Minibinder design against a Dysgonomonadaceae hemerythrin-like domain-containing protein

Target, the hemerythrin-like domain-containing protein: MNQNRYKLDDVDYLPFMFGIEKIDSDHRHLIGIFNRMSEKADQEESTDFIKIIDELEKYSNFHFANEETLMKKANFDEIEEHVIQHQIFRQKINDFKTSIQFGSSTLEVEIVVFLRKWLLKHIIECDAKYVSSIKEYLNREEKNNLL

Starting minibinder, 77 residues: SLSPEERARLKMERYEEIRGNLPEMVEFYSSLAFEIFDIKEELFEGGMTEEEREEAKEYIEMLKEILIKVSEVVRAQ

The site combined the target's N-terminal stretch, including the nonpolar L14, P15, M17 and F18, with helical residues from R116 to K135. Binder helix 2 lay across it, with V26 against target A128 and V131, Y29 hydrogen-bonded to the backbone of target L14 and M17, and K40 and E41 in salt bridges. Binder helix 3 added contacts from K64, L67, V74 and R75.

All structures and outcomes here were computed predictions, and no binding was measured. Each step made one or more swaps in the parent, meaning the best binder design up to that point.

Step 1. The modeled complex suggested that E45D left binding about the same as in the parent. On helix 2, E45 had only grazed target R5, whereas the shorter aspartate formed a salt bridge with it. The new charge pair brought no clear benefit, perhaps because water competes well for such partners, and the swap was not kept.

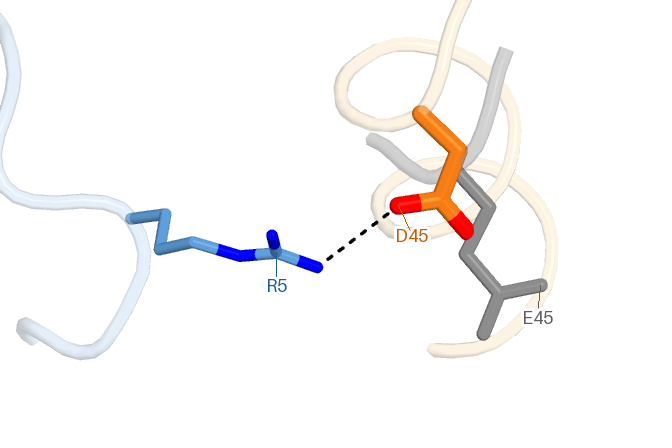
Binder E45D beside target R5, with the old side chain in gray, the new one in orange and the target residue in blue. Throughout, dashed lines are the polar contacts of just the one model drawn; only those that persist from model to model count as bonds in the text.

Step 2. F34K was predicted to be favorable for binding. On helix 2, F34 had rested against target K121, I124 and E125, while the lysine only brushed the latter two. A flexible positive side chain may have suited this largely charged patch better than an aromatic ring, despite the reduced packing. This design became the parent.

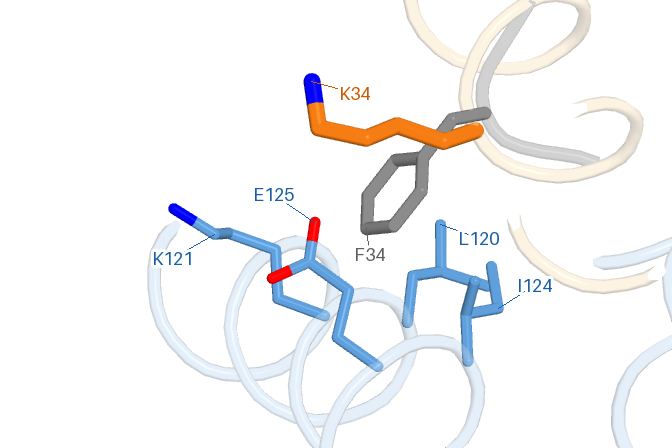
Binder F34K with target L120, K121, I124 and E125.

Step 3. Taken together, S30K+K40I+S71N appeared in the model to strongly disfavor binding. In the parent, S30 had hydrogen-bonded to the backbone of target I124, K40 had paired with target D12, and S71 on helix 3 had skimmed target L14. The variant could not be placed reliably, so its contacts were unknown. Crowding at position 30 and loss of the salt bridge were both plausible causes. The parent was retained.

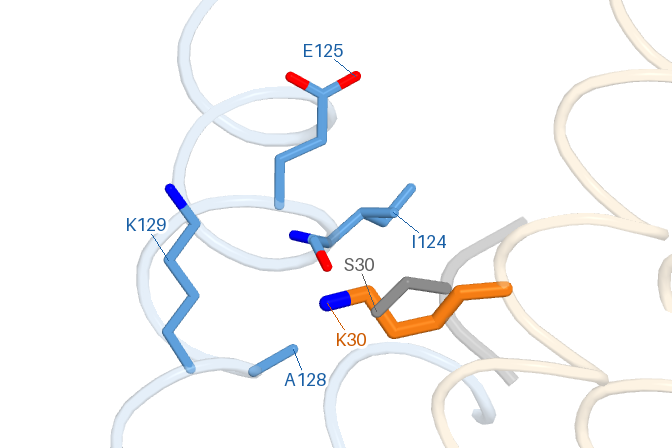
Binder S30K laid onto the parent's pose, with target I124, E125, A128 and K129.

Step 4. Modeling suggested that F37Q+R75F greatly loosened binding. F37 on helix 2 had lain against target K117 and L120, and R75 on helix 3 against the target loop of M17, F18 and G19. The swaps removed a nonpolar ring from one patch and a flexible charged chain from the other. No dependable binding geometry emerged to show which mattered, and both were dropped.

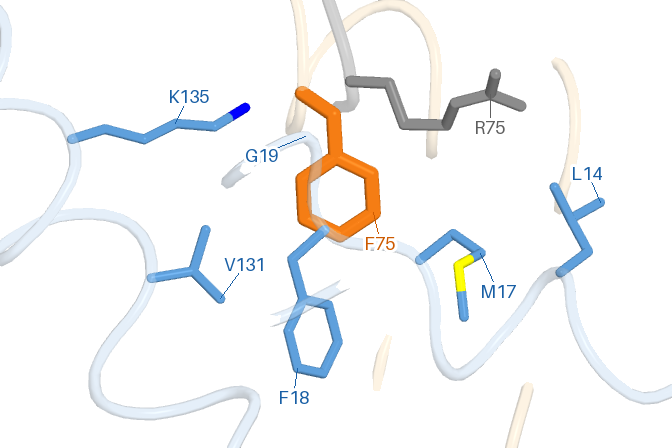
Binder R75F with target L14, M17, F18, G19, V131 and K135.

Step 5. V26A+Y29R was computed to be unfavorable for binding. V26 had covered target A128 and V131, and Y29 had combined its backbone hydrogen bonds with packing against target L14, P15 and F18. The variant's position was uncertain, but trimming the valine and bringing a charge to a nonpolar patch could each have carried a cost. The parent stood.

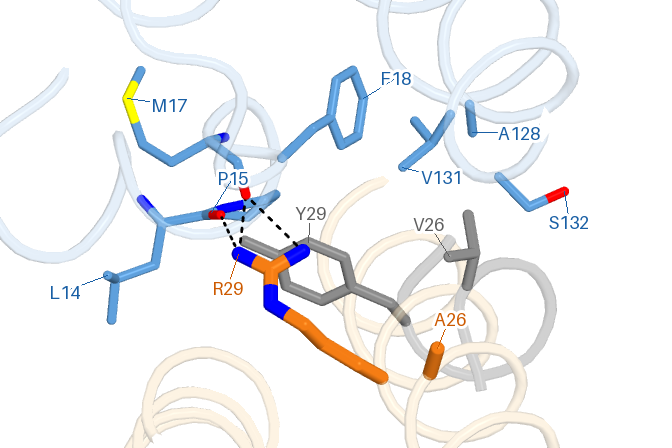
Binder V26A+Y29R with target L14, P15, M17, F18, A128, V131 and S132.

Step 6. As a set, Y29L+L67V+R75W appeared to heavily disfavor predicted binding. Leucine had no hydroxyl to continue Y29's hydrogen bonds, valine shortened the helix 3 side chain that had met target P15, and tryptophan put a rigid ring where R75 had followed the target loop. With no reliable complex, these possible causes could not be separated. None of the swaps was kept.

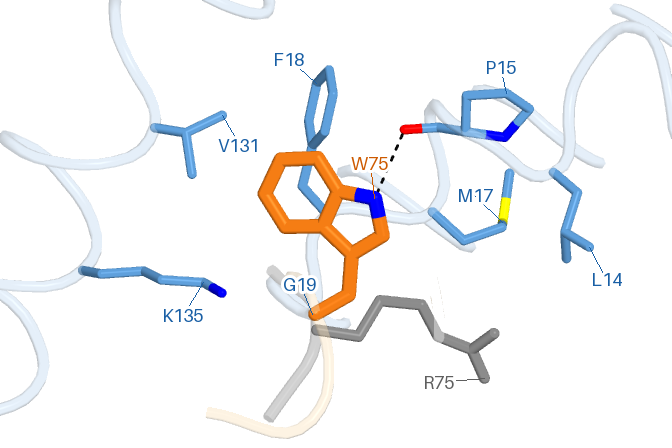
Binder R75W with target L14, P15, M17, F18, G19, V131 and K135.

Step 7. The model suggested that V26A alone loosened binding relative to the parent. The variant had no well-defined placement, but alanine was probably too short to replace valine's hydrophobic contact with target A128 and V131. This swap could have accounted for the loss in step 5, which left the effect of Y29R unresolved. V26 stayed.

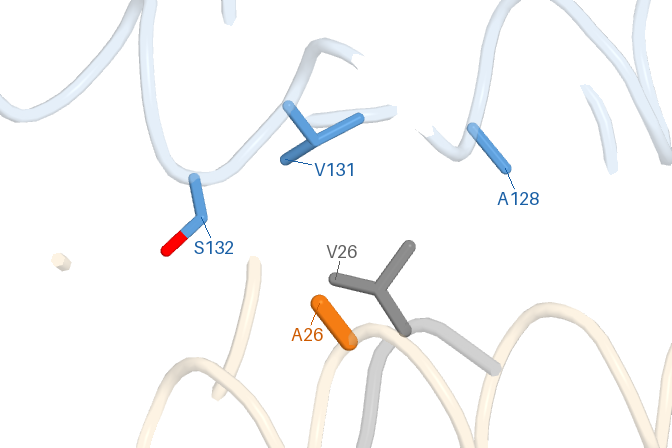
Binder V26A with target A128, V131 and S132.

Step 8. P23V+R75E was predicted to be unfavorable for binding. P23, early in helix 2, had made only glancing contact with target S132, while R75 had lain along target M17, F18 and G19. The new contacts could not be established. Reversing the charge at position 75 may have disturbed the loop contact, or losing proline may have altered the start of the helix. The pair was discarded.

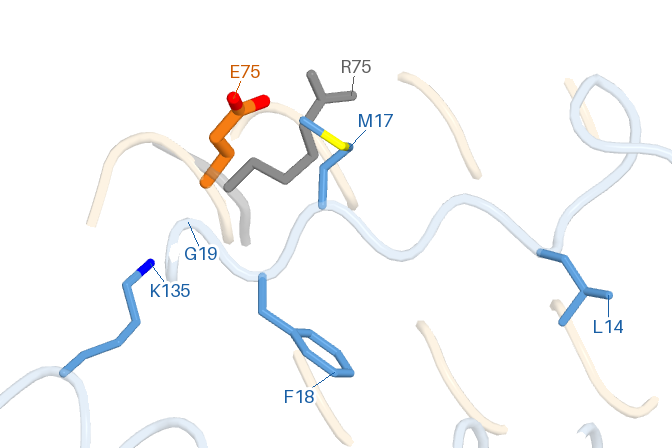
Binder R75E with target L14, M17, F18, G19 and K135.

Step 9. Taken together, A33G+E41D+F44Y appeared in the model to favor binding. All three lay on helix 2. Glycine gave up most of alanine's contact with target P15 and I124, D41 kept the salt bridge to target R116, and Y44 stayed against target R5. Elsewhere, binder L67 gained contact with target L14. The smaller residues at 33 and 41 may have let the helices settle differently, though no swap could be credited individually. All three were carried forward.

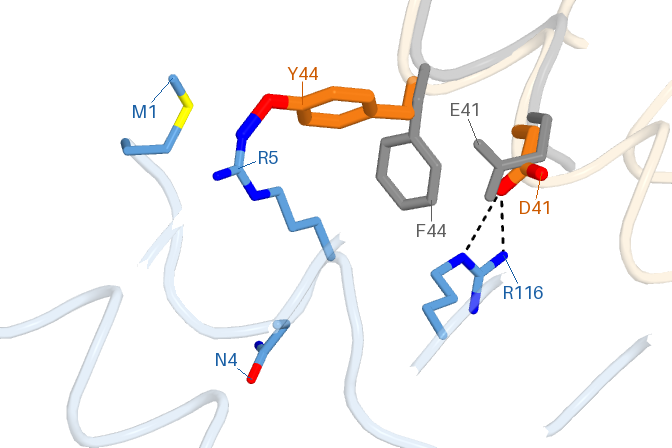
Binder E41D+F44Y with target M1, N4, R5 and R116.

Step 10. The modeled complex suggested that Y29Q+I60L tightened binding. Glutamine lost the ring's packing against target L14 and F18, but kept the hydrogen bonds to the backbone of target L14 and M17 and also bonded to that of P15. Its amide, both donor and acceptor, may have matched this backbone better. Position 60 on helix 3 had no lasting target contact either way, although an indirect effect remained possible. Binder V26 gained target F18 and E45 paired with target R5, while R75 lost target M17 and F18. This design became the parent.

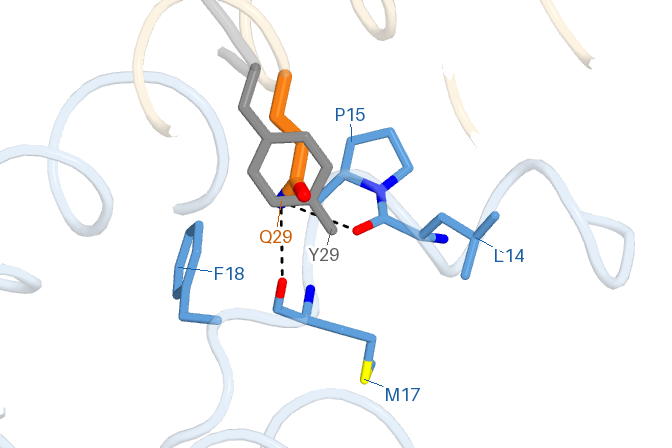
Binder Y29Q with target L14, P15, M17 and F18.

Step 11. F37V+K64M was computed to be roughly neutral for binding. F37 had by then spread over target L8, D12, F16, L120 and I124, whereas valine only grazed target K121 and I124. M64 retained little of lysine's contact with target V11. The binder shifted, bringing L22 onto target S132 and Q29 onto target F16 and F18, while Q29 lost its bond to target L14 and its packing against P15. The gains may have offset the losses, and the parent was unchanged.

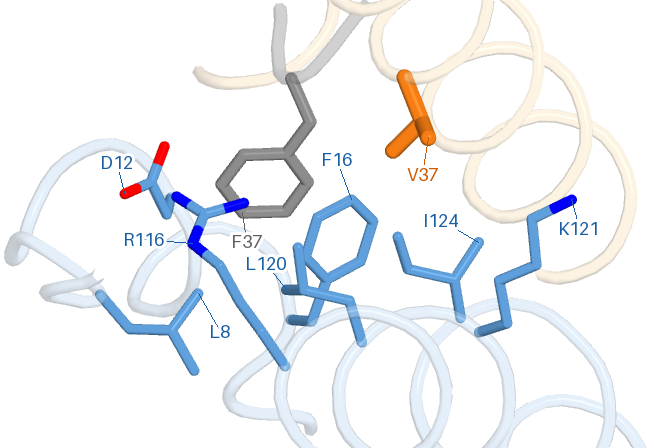
Binder F37V with target L8, D12, F16, R116, L120, K121 and I124.

Step 12. In combination, D41R+S71L+R75L appeared to sharply disfavor predicted binding. D41 had formed salt bridges with target R5 and R116, S71 had sat against target L14, and R75 against target G19. The variant found no trustworthy placement. Repulsion between R41 and the target arginines was a likely contributor, but the helix 3 swaps could also have mattered. The set was dropped.

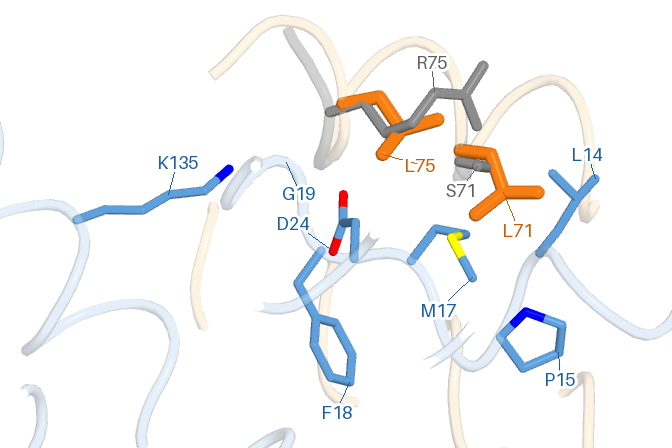
Binder S71L+R75L laid onto the parent's pose, with target L14, P15, M17, F18, G19, D24 and K135.

Step 13. The modeled complex suggested that I18H+I36L+E58K tightened binding. Positions 18 on helix 1 and 58 on helix 3 had no persistent target contact before or after, and position 36 on helix 2 still only brushed target D12. Binder L22 gained target K135, while V26 lost target F18 and K40 lost its salt bridge to target D9. These contacts did not explain the improvement. All three swaps passed into the new parent.

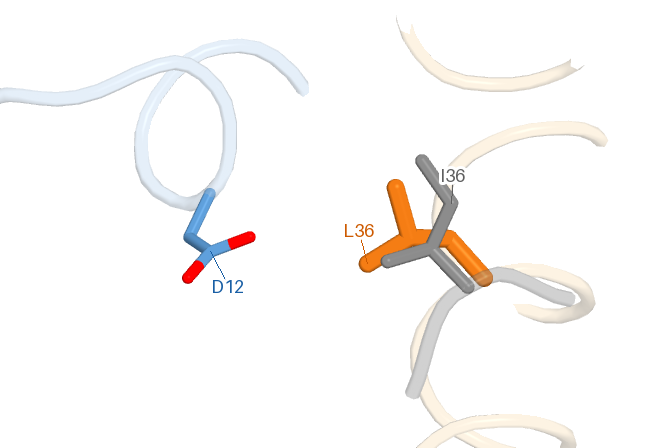
Binder I36L with target D12.

Step 14. Q29W+K40S+S71Y was predicted to be highly unfavorable for binding. Tryptophan covered target L14, P15 and F18, but hydrogen-bonded only to the P15 backbone. S40 lost the salt bridge to target D12 and scarcely reached target R116. Y71 touched target M17 as well as L14, and binder F37 gained target P15. The added packing apparently could not make up for the lost polar contacts, and the parent was retained.

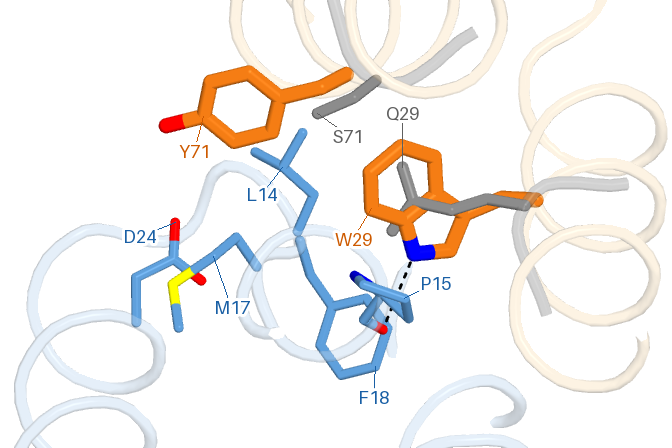
Binder Q29W+S71Y with target L14, P15, M17, F18 and D24.

Step 15. Taken together, R19K+D38A+Q77F appeared about binding-neutral in the model. Loop position 19 and helix 2 position 38 made no sustained target contact in either form, and the terminal F77 touched target K135 and N139 as lightly as glutamine had. Binder L22 gained target S132 and K40 regained target D9, without clear benefit. The swapped positions seemed peripheral, and the set was not kept.

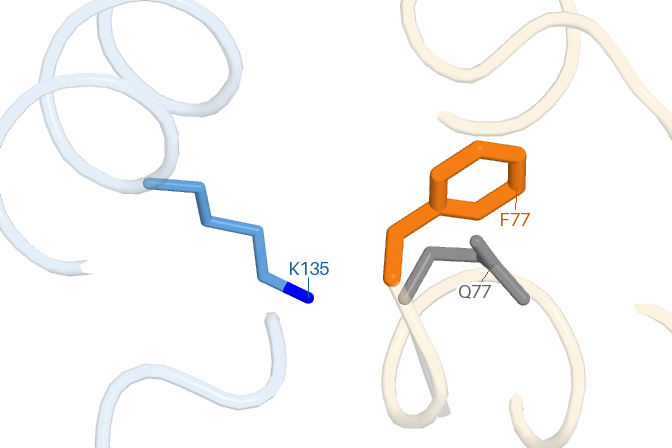
Binder Q77F with target K135.

Step 16. The modeled complex suggested that V26Y+Q29I greatly loosened binding. Tyrosine left target A128, lay against target F18, G19, V131 and K135, and hydrogen-bonded to the F18 backbone. Isoleucine stayed on target P15 but lost all of glutamine's hydrogen bonds. On helix 3, V74 lost target F18 and K135, and R75 lost target G19. The large ring may have displaced that helix end, though its effect could not be separated from that of Q29I. The parent stood.

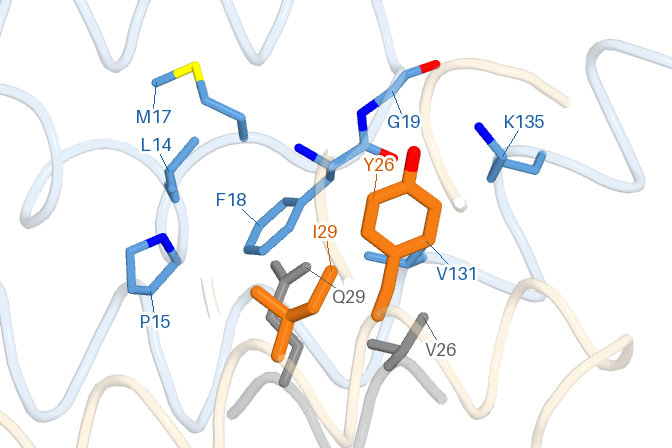
Binder V26Y+Q29I with target L14, P15, M17, F18, G19, V131 and K135.

Step 17. R19K was predicted to be essentially neutral for binding. The swap preserved the positive charge at a loop position where neither residue held a target contact. As in step 15, binder K40 regained its salt bridge to target D9 with no evident benefit. The swap was not carried forward.

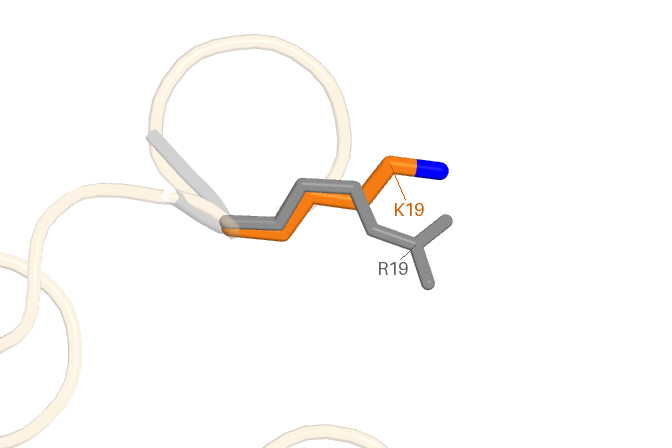
Binder R19K, with no target residue near enough to be drawn.

The best design overall came from step 13 and carried I18H+Y29Q+A33G+F34K+I36L+E41D+F44Y+E58K+I60L. It was predicted to be a far better binder than the starting design, and its interface was modeled with confidence.

Final design: SLSPEERARLKMERYEEHRGNLPEMVEFQSSLGKELFDIKDELYEGGMTEEEREEAKKYLEMLKEILIKVSEVVRAQ

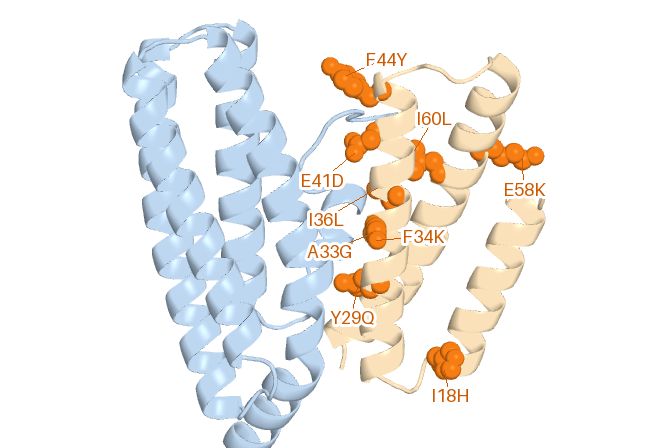
The whole final complex, with the target in pale blue, the binder in pale orange and the side chains changed from the start as orange spheres.

Against this target, the predictions favored a binder helix 2 that combined compact nonpolar packing with hydrogen bonds to the target backbone. That meant valine at 26 against target A128 and V131, glutamine at 29 along target L14, P15 and M17, and serine at 30 against target I124. They also favored complementary charges, with K34, K40 and D41 paired in the final complex with target E125, D12 and R116, respectively. F37 supplied broad packing, although a design with valine there fared about as well. On helix 3, the favored design set K64 and I68 against target V11, L67 and a small S71 against target L14, V74 against target F18 and K135, and R75 along target M17 and G19.

The predictions argued most directly against shrinking V26 to alanine. On the weaker evidence of combined swaps, they also disfavored a bulky ring at 26, leucine, isoleucine or tryptophan at 29, larger residues at 30 or 71, removal of the charge at 40, its reversal at 41, and replacement of R75. Extra packing or an extra salt bridge was not in itself enough to improve predicted binding.